# Substitutions in a minibinder against a bacterial 8-oxo-dGTP diphosphatase

Target, 8-oxo-dGTP diphosphatase: MKRMKIATAAIISRNGKYLIAKRKVGGIVGGKWEFPGGKVDGDESPKGALARELNEELDINANVGEIFDEHVHRYSTGTIKCLAYKIDFFTGKIELKEHDELRWVFPREFDKIDFVGNDKPICKKIRKLYS

Starting binder: SEEDRYIAELEELNYSAAEVYMENLLDVLKEQGKTKEQIQAFLRRAIRELENPKARAVARRALRKLQ

This is the structural model for those sequences.
């Protein structure tokens, strides 16, 4: 029996700015922006998986807080639940391991940023907080 | 075709969702009786055709795991 698969995203804010990322693609610069995250493996909790992914990808130790947004998407291959969590705080210095670039951006800048499609609802929700 | 649909759906995904999608897709292809060679051929097509660099990276990783 297949279980619903879960993908996670981290909402990291600092001084009104939000951390966004662009992943490496064979050394090619460019592409779309996303919020950092990863899939939930095995029997991990979603919060545990997100903390692990932030440690592996960004070399930080994050305190994963409350859920910010949740969407369930049905695809031809199965259902994916996307969970976005607020990050209460983190320790460590961010390292670029899996990403070409990281950027701290104000919500008012989101309109000029080419986000991947399934992160756009998160962007809209953040923008509403400052409207 | 089914492959056209898979590529179109992958185009809209961030990295974490694309990872999950690919895991599900590989299971679907295996359940359909696709050989390793057929799955590799699809992944090479996806690497060639995906404009989404996050989904392309996921496809490259999946191909490497099948080597």
């Amino acid at each position: 029996m297949k279980r619903m698969k879960i993908a996670t995203a981290a909402i990291i804010s600092r001084n009104g700015k939000y951390l966004i990322a662009k992943r490496k693609v064979g050394g090619i610069v460019g592409g779309k922006w996303e919020f950092p995250g990863g899939k939930v493996d095995g029997d991990e909790s979603p919060k545990g998986a997100l903390a692990r992914e932030l440690n592996e990808e960004l070399d930080i130790n994050a305190n994963v807080g409350e859920i910010f947004d949740e969407h369930v998407h049905r695809y031809s291959t199965g259902t994916i639940k996307c969970l976005a969590y607020k990050i209460d705080f983190f320790t460590g210095k961010i390292e670029l391991k899996e990403h070409d670039e990281l950027r701290w951006v104000f919500p008012r800048e989101f309109d000029k940023i080419d986000f991947v499609g399934n992160d756009k609802p998160i962007c809209k929700k953040i923008r509403k907080l400052y409207s | 075709s089914e492959e056209d649909r898979y590529i179109a759906e992958l185009e809209e995904l961030n990295y974490s969702a694309a990872e999950v999608y690919m895991e599900n897709l590989l299971d679907v292809l295996k359940e359909q009786g696709k050989t390793k060679e057929q799955i590799q051929a699809f992944l090479r097509r996806a690497i060639r055709e995906l404009e989404n660099p996050k989904a392309r990276a996921v496809a490259r990783r999946a191909l490497r795991k099948l080597q």

All structures and binding effects here are computed rather than measured, so they may be mistaken.

## E9F and E31D

Problem: In the binder's first helix, E9 lies against target Y75 and hydrogen-bonds to target S76. E31, in the second helix, has no steady contact. How does a variant with E9F and E31D compare with the starting design, our initial reference?

Solution: Computed binding goes down, and the reference stays. The variant cannot be placed on the target with confidence. Phenylalanine cannot make glutamate's hydrogen bonds, a plausible cause, though neither substitution is tested alone here.

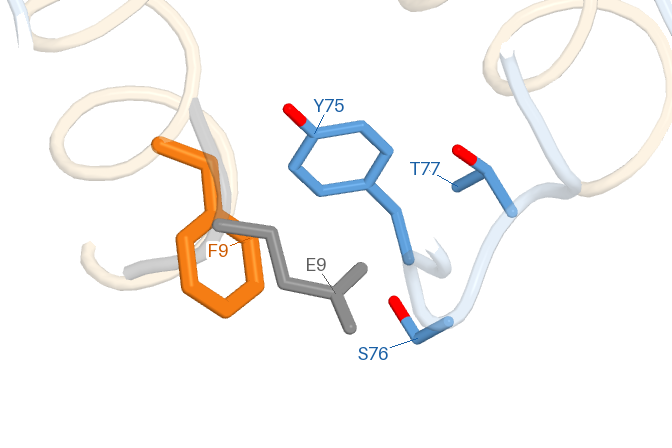
E9F beside target Y75, S76 and T77, with the old side chain in gray, the new one in orange and target residues in blue. These views use one predicted model apiece and draw its polar contacts as dashes; only those that persist from model to model count as bonds in the text.

## Y21L and D27E

Problem: In the second helix, Y21 rests against target Y75, T77 and I80 and hydrogen-bonds to S76, while D27 grazes target K5. What follows from Y21L with D27E?

Solution: This variant is expected to be a weaker binder and is dropped. No reliable bound arrangement emerges. Losing tyrosine's ring and hydroxyl may matter more than lengthening a peripheral acid.

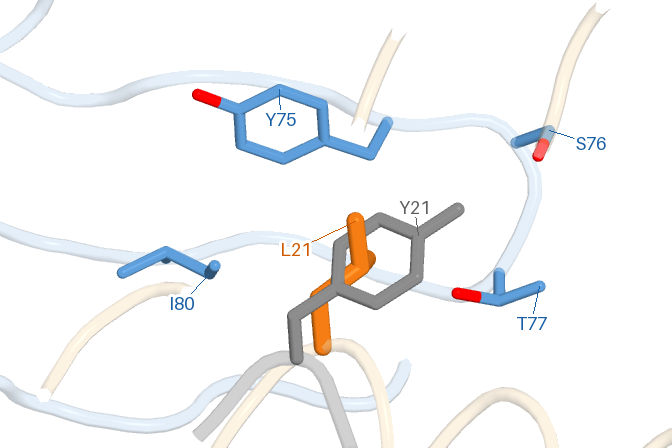
Y21L with target Y75, S76, T77 and I80.

## E9Y and L13T

Problem: Binder E9 and the loop residue L13 both touch target Y75, and E9 also bonds to target S76. What do E9Y and L13T do together?

Solution: They lower computed binding, so the reference stands. The variant's position on the target is uncertain. Tyrosine may be unable to reproduce glutamate's bonding geometry, and threonine offers less nonpolar surface than leucine.

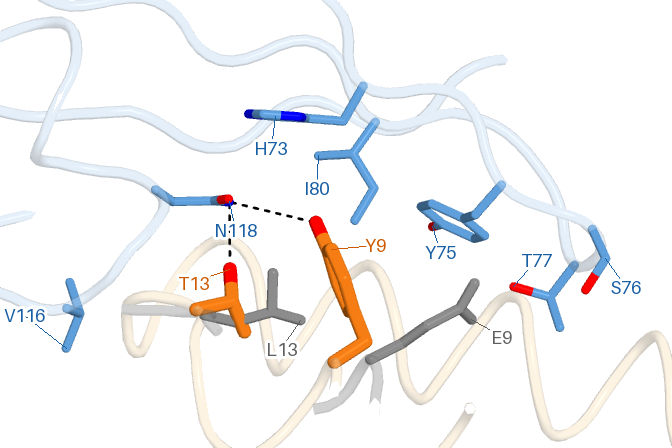
E9Y and L13T near target H73, Y75, S76 and N118.

## A17F and N24Q

Problem: On the second helix, A17 only brushes target A7, I80 and N118, and N24 touches target T77. How does the pair A17F and N24Q fare?

Solution: Computed binding goes up, and this variant becomes the reference. F17 nestles among target A7, H73, Y75, I80, C82 and N118. Q24 contacts target K5, T77 and G78, hydrogen-bonding to T77 and the backbones of R3 and T79. Filling a largely nonpolar pocket, extending the amide's reach, or both probably outweigh the hydrogen bonds lost at binder E12 and S16.

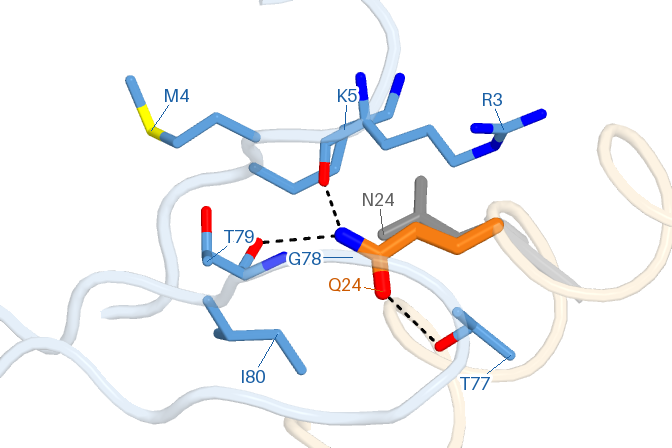
N24Q among target R3, K5, T77, G78 and T79.

## K54Y

Problem: K54, in the binder's fourth helix, touches target R23 and V25, bonds to the K32 backbone and forms a salt bridge with E34. What is the effect of K54Y?

Solution: The variant is expected to be a much stronger binder and is the new reference. Y54 lies against target R23, V25, G31, K32 and V116 and hydrogen-bonds to the R23 and K32 backbones. Binder E12 also regains its backbone bond to target N118. A broad ring with a polar tip apparently suits this site better than a flexible charged chain, even without the salt bridge.

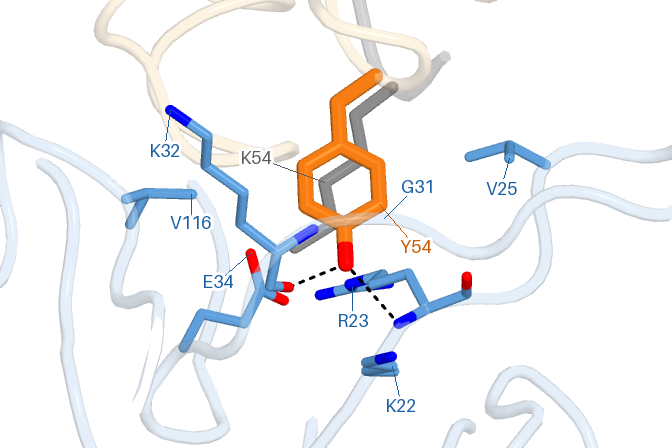
K54Y with target R23, V25, G31, K32, E34 and V116.

## E9F and S16L

Problem: Binder E9 still engages target Y75 and S76, and S16, early in the second helix, sits against target G38. What happens with E9F and S16L?

Solution: Computed binding falls sharply, and neither is kept. There is no dependable model of the complex. E9F again removes the group that bonds to target S76, a likely cause, although L16 may contribute.

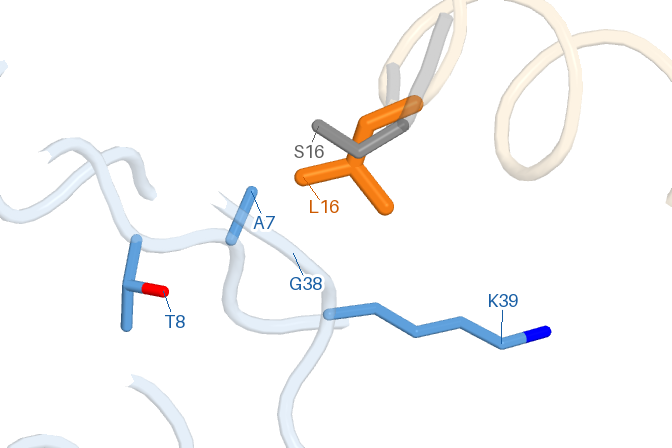
S16L near target A7, T8, G38 and K39.

## L25V and P53I

Problem: L25 in the second helix touches target T77, while P53 in the fourth meets target V25 and G31. How do L25V and P53I change things?

Solution: A weaker binder is expected, so the reference remains. I53 adds contacts with target I28 and V29, but V25 hardly reaches target T77, and binder E9 loses its packing against target S76. Looser packing along that loop may outweigh the added contacts.

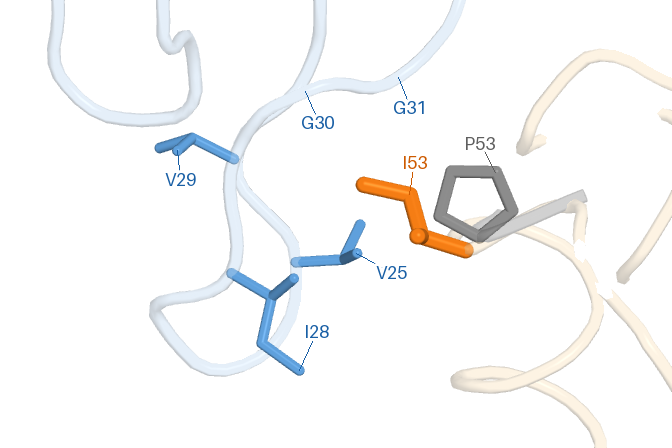
P53I beside target V25, I28, V29 and G31.

## Q24N and Y54Q

Problem: Binder Q24 hydrogen-bonds to target T77 and T79, and Y54 spans the site from target R23 to V116. What comes of Q24N with Y54Q?

Solution: Computed binding goes down, and the variant is set aside. N24 touches target R3, K5 and T77 without hydrogen bonds. Q54 keeps only its packing against target R23 and V25. Given tyrosine's large effect alone, its removal is the likelier cause.

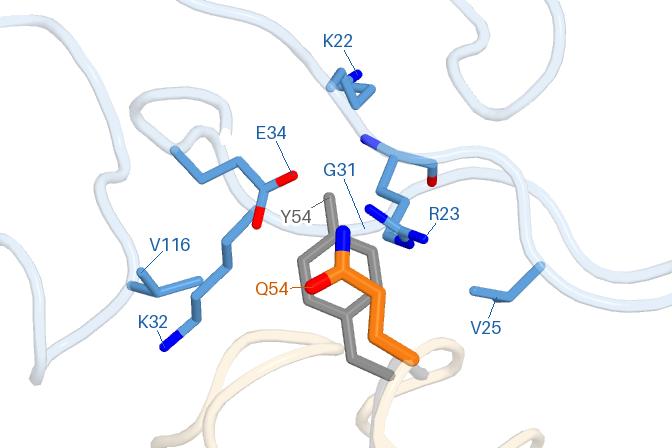
Y54Q with target R23, V25, G31, K32 and V116.

## N14S and V20Y

Problem: The binder's loop residue N14 contacts target E34, V116 and N118 and hydrogen-bonds to D119. V20, in the second helix, touches target K5, K39 and I80. Where do N14S and V20Y lead?

Solution: Computed binding rises, and both enter the reference. Y20 keeps valine's contacts, adds target I6 and A7, and hydrogen-bonds to the I6 and V40 backbones. S14 gives up target D119 but gains a side-chain bond to N118. Binder E19 and E23 gain salt bridges to target K39 and K5, respectively. Tyrosine's reach to the target backbone may explain the gain, but the credit cannot be divided between the substitutions.

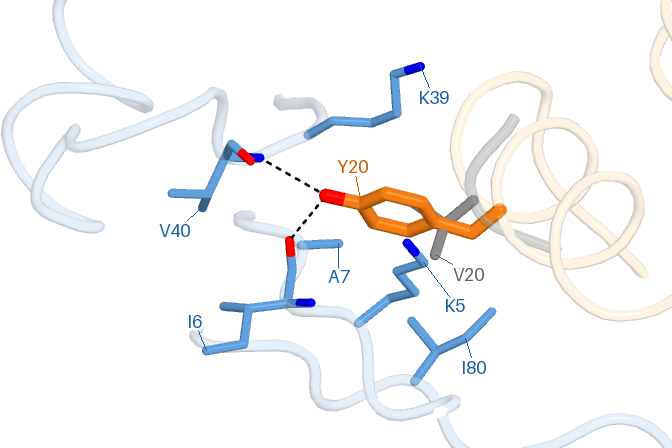
V20Y among target K5, I6, A7, K39, V40 and I80.

## S16W and Q24D

Problem: Binder S16 touches target G38, and Q24 bonds to target T77 and the R3 and T79 backbones. What results from S16W with Q24D?

Solution: Computed binding is about the same, and the reference is retained. W16 contacts target R23, G38 and K39 and bonds to the G37 backbone. D24 trades glutamine's hydrogen bonds for salt bridges to target K2 and K5, while binder Y54 loses touch with target V116. Gains and losses may cancel, and position 16 appears to have room for bulk.

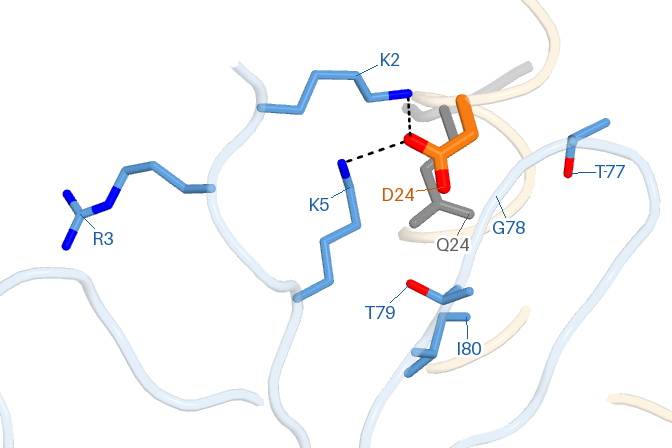
Q24D near target K2, R3, K5, T77 and T79.

## Q24N and P53G

Problem: Binder Q24 links target R3, T77 and T79, while P53 rests on target G31. How does a variant with Q24N and P53G compare?

Solution: It is expected to bind about as well, and is not adopted. N24 hydrogen-bonds to target K5 and still touches T77, while G53 merely skims target V25. Neither glutamine's bonds nor the proline ring seems essential, which hints that F17 mattered more in its pairing with Q24.

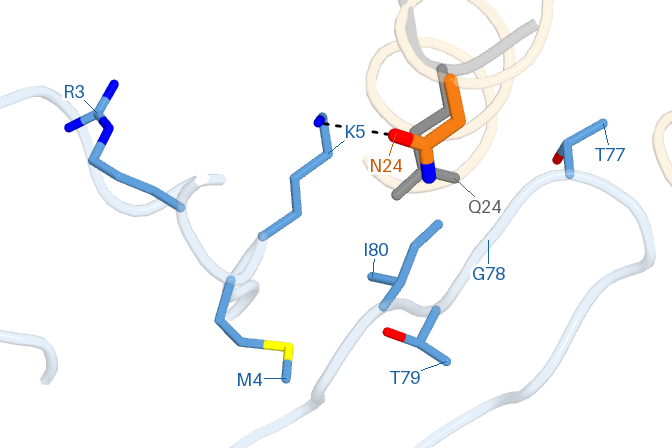
Q24N with target R3, K5, T77 and T79.

## E31D

Problem: In the current reference, binder E31 forms a salt bridge with target R3. What does E31D do alone?

Solution: Computed binding holds level, and E31 stays. The shorter D31 has no stable contact, and binder E23 loses its salt bridge to target K39. These charge pairs probably add little, as is common where water competes for them.

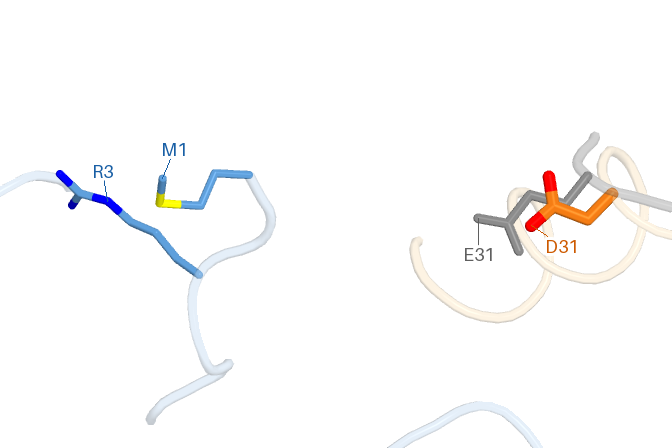
E31D beside target M1 and R3.

## V28K and P53L

Problem: V28, in the second helix, touches target R3 and T77, and binder P53 touches target G31. What is the outcome of V28K with P53L?

Solution: There is little change in computed binding, and none in the reference. K28 hydrogen-bonds to the target S76 backbone, and L53 meets target V25, I28 and G30. Each may simply exchange its old contacts for others of similar worth.

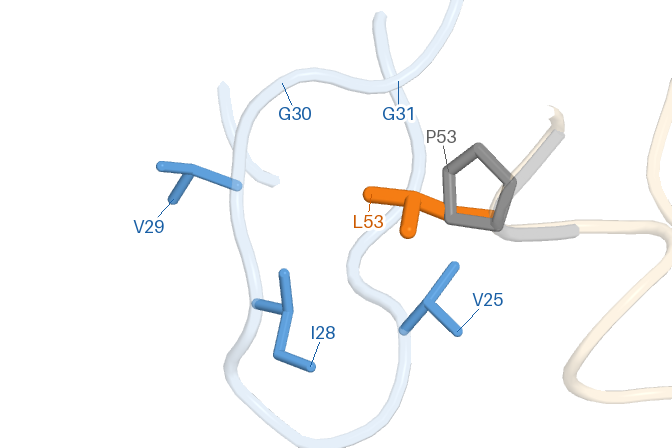
P53L near target V25, I28, G30 and G31.

## E19L and Q24S

Problem: On the second helix, E19 lies along target K39 and pairs with its charge, while Q24 bonds to target R3, T77 and T79. How do E19L and Q24S fare?

Solution: A comparable binder is expected, so the reference stands. L19 still touches target K39, S24 touches only target T77, and binder E23 gains packing against target K5. The lost polar interactions appear dispensable, or are offset by that packing.

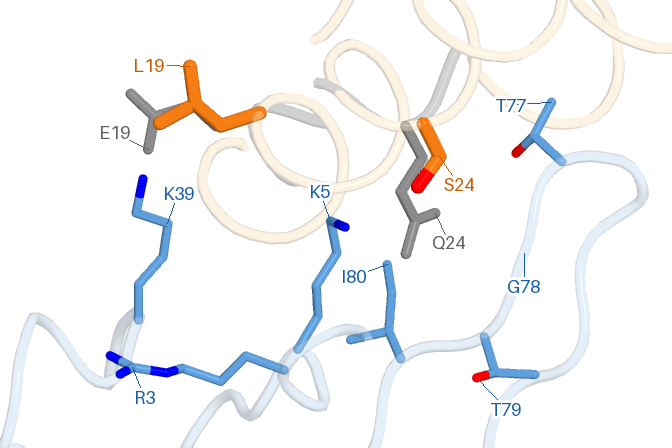
Q24S and E19L with target R3, K5, K39 and T77.

## E23Y and E31R

Problem: E23, in the second helix, forms salt bridges with target K5 and K39, as binder E31 does with target R3. What happens with E23Y and E31R?

Solution: Computed binding scarcely moves, and neither is carried forward. Y23 leans on target K5, R31 sits near the like charge of target K2, and binder A57 gains contact with target V25. Again, this helix's salt bridges seem to matter little.

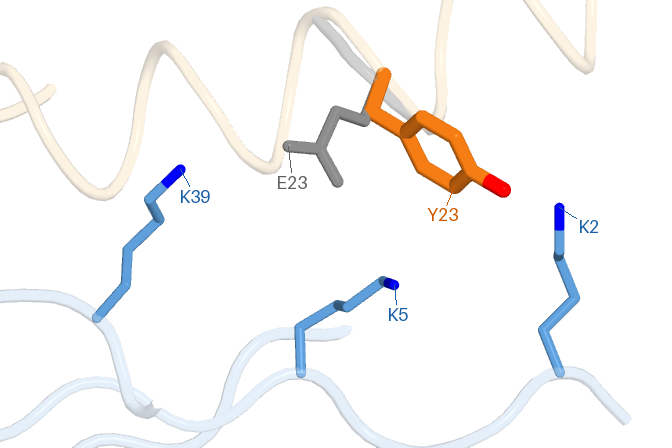
E23Y beside target K2, K5 and K39.

## E12F

Problem: At the end of the first helix, the backbone of E12 hydrogen-bonds to that of target G117. What does E12F do?

Solution: It leaves computed binding about where it was, and the reference is unchanged. F12 keeps the same bond and adds no contact, while binder Y15 loses touch with target R23. An interaction made by the backbone presumably depends little on the side chain.

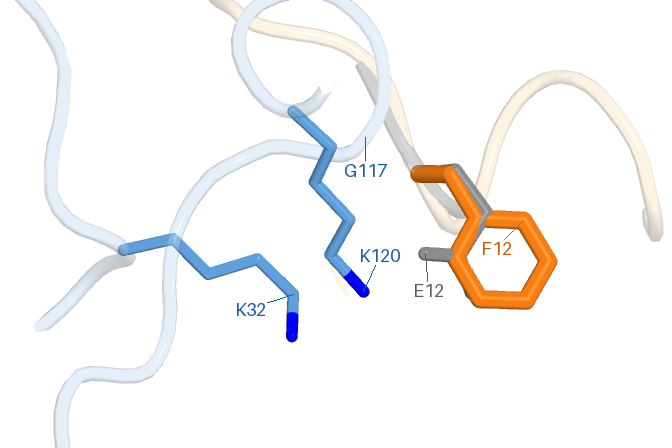
E12F near target K32, G117 and K120.

## E9R and L13T

Problem: Binder E9 bonds to the side chain and backbone of target S76 and, like L13, touches target Y75. What follows from E9R with L13T?

Solution: The variant is expected to be a far weaker binder and is discarded. Its placement is too uncertain to assign contacts. Arginine replaces a hydrogen-bond acceptor with a longer donor, and threonine shrinks the nonpolar surface offered to target Y75, so either could be responsible.

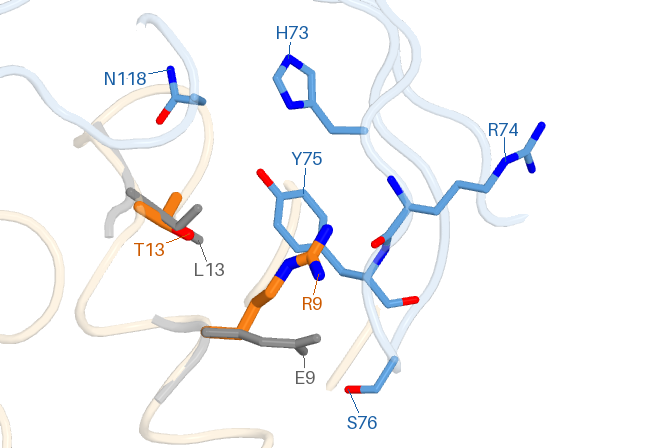
E9R and L13T, with the variant laid onto the reference's pose, near target H73, Y75, S76 and N118.

## R5L and L13Y

Problem: R5, in the first helix, rests against target S76, and binder L13 against target Y75. How does the pair R5L and L13Y compare?

Solution: Computed binding drops steeply, and the reference is kept. L5 and Y13 touch the same target residues as their predecessors, so the contacts do not explain the loss.

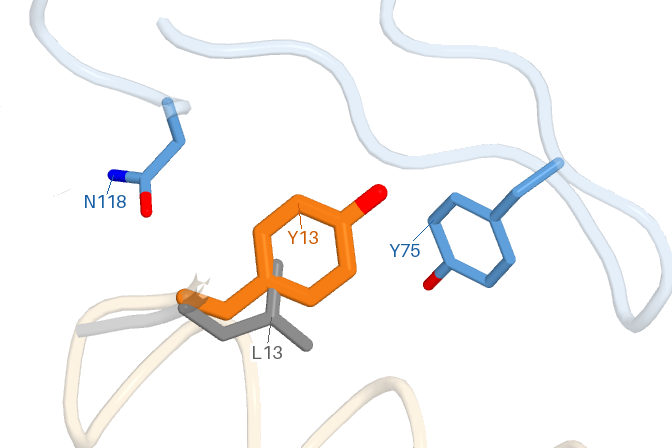
L13Y with target Y75 and N118.

## The resulting design and what the target favors

The best design carries N14S, A17F, V20Y, N24Q and K54Y, and is expected to be a much stronger binder than the starting one.

Final binder: SEEDRYIAELEELSYSFAEYYMEQLLDVLKEQGKTKEQIQAFLRRAIRELENPYARAVARRALRKLQ

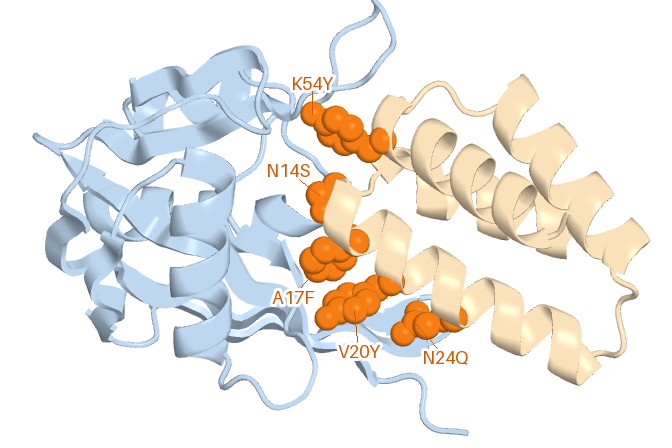
The whole final complex, with the target in pale blue, the binder in pale orange and side chains that differ from the start as orange spheres.

The predictions favor aromatic side chains at binder positions 54, 17 and 20. The clearest case is Y54, tested alone, whose ring lies by target V25 and V116 while it bonds to the target backbone. F17 fills the pocket around target A7, Y75, I80 and C82, and Y20 combines packing with bonds to the target I6 and V40 backbones. Both arrive alongside another substitution, so their individual value is inferred.

Around target Y75, S76 and T77, the predictions favor keeping the binder's hydrogen-bonding E9, aromatic Y21, nonpolar L13 and L25, and R5. Every variant that alters one of these lowers computed binding. The evidence recurs for E9 and L13, although it always comes from paired substitutions.

Binder positions 12, 16, 19, 23, 24, 28, 31 and 53 each accept at least one substitution with little computed effect, and rearranging their salt bridges or adding bulk there brings no evident gain. Overall, the predictions favor fitted rings and hydrogen bonds to the target backbone, while avoiding both the loss of Y54 and any disturbance of the contacts around target Y75 and S76.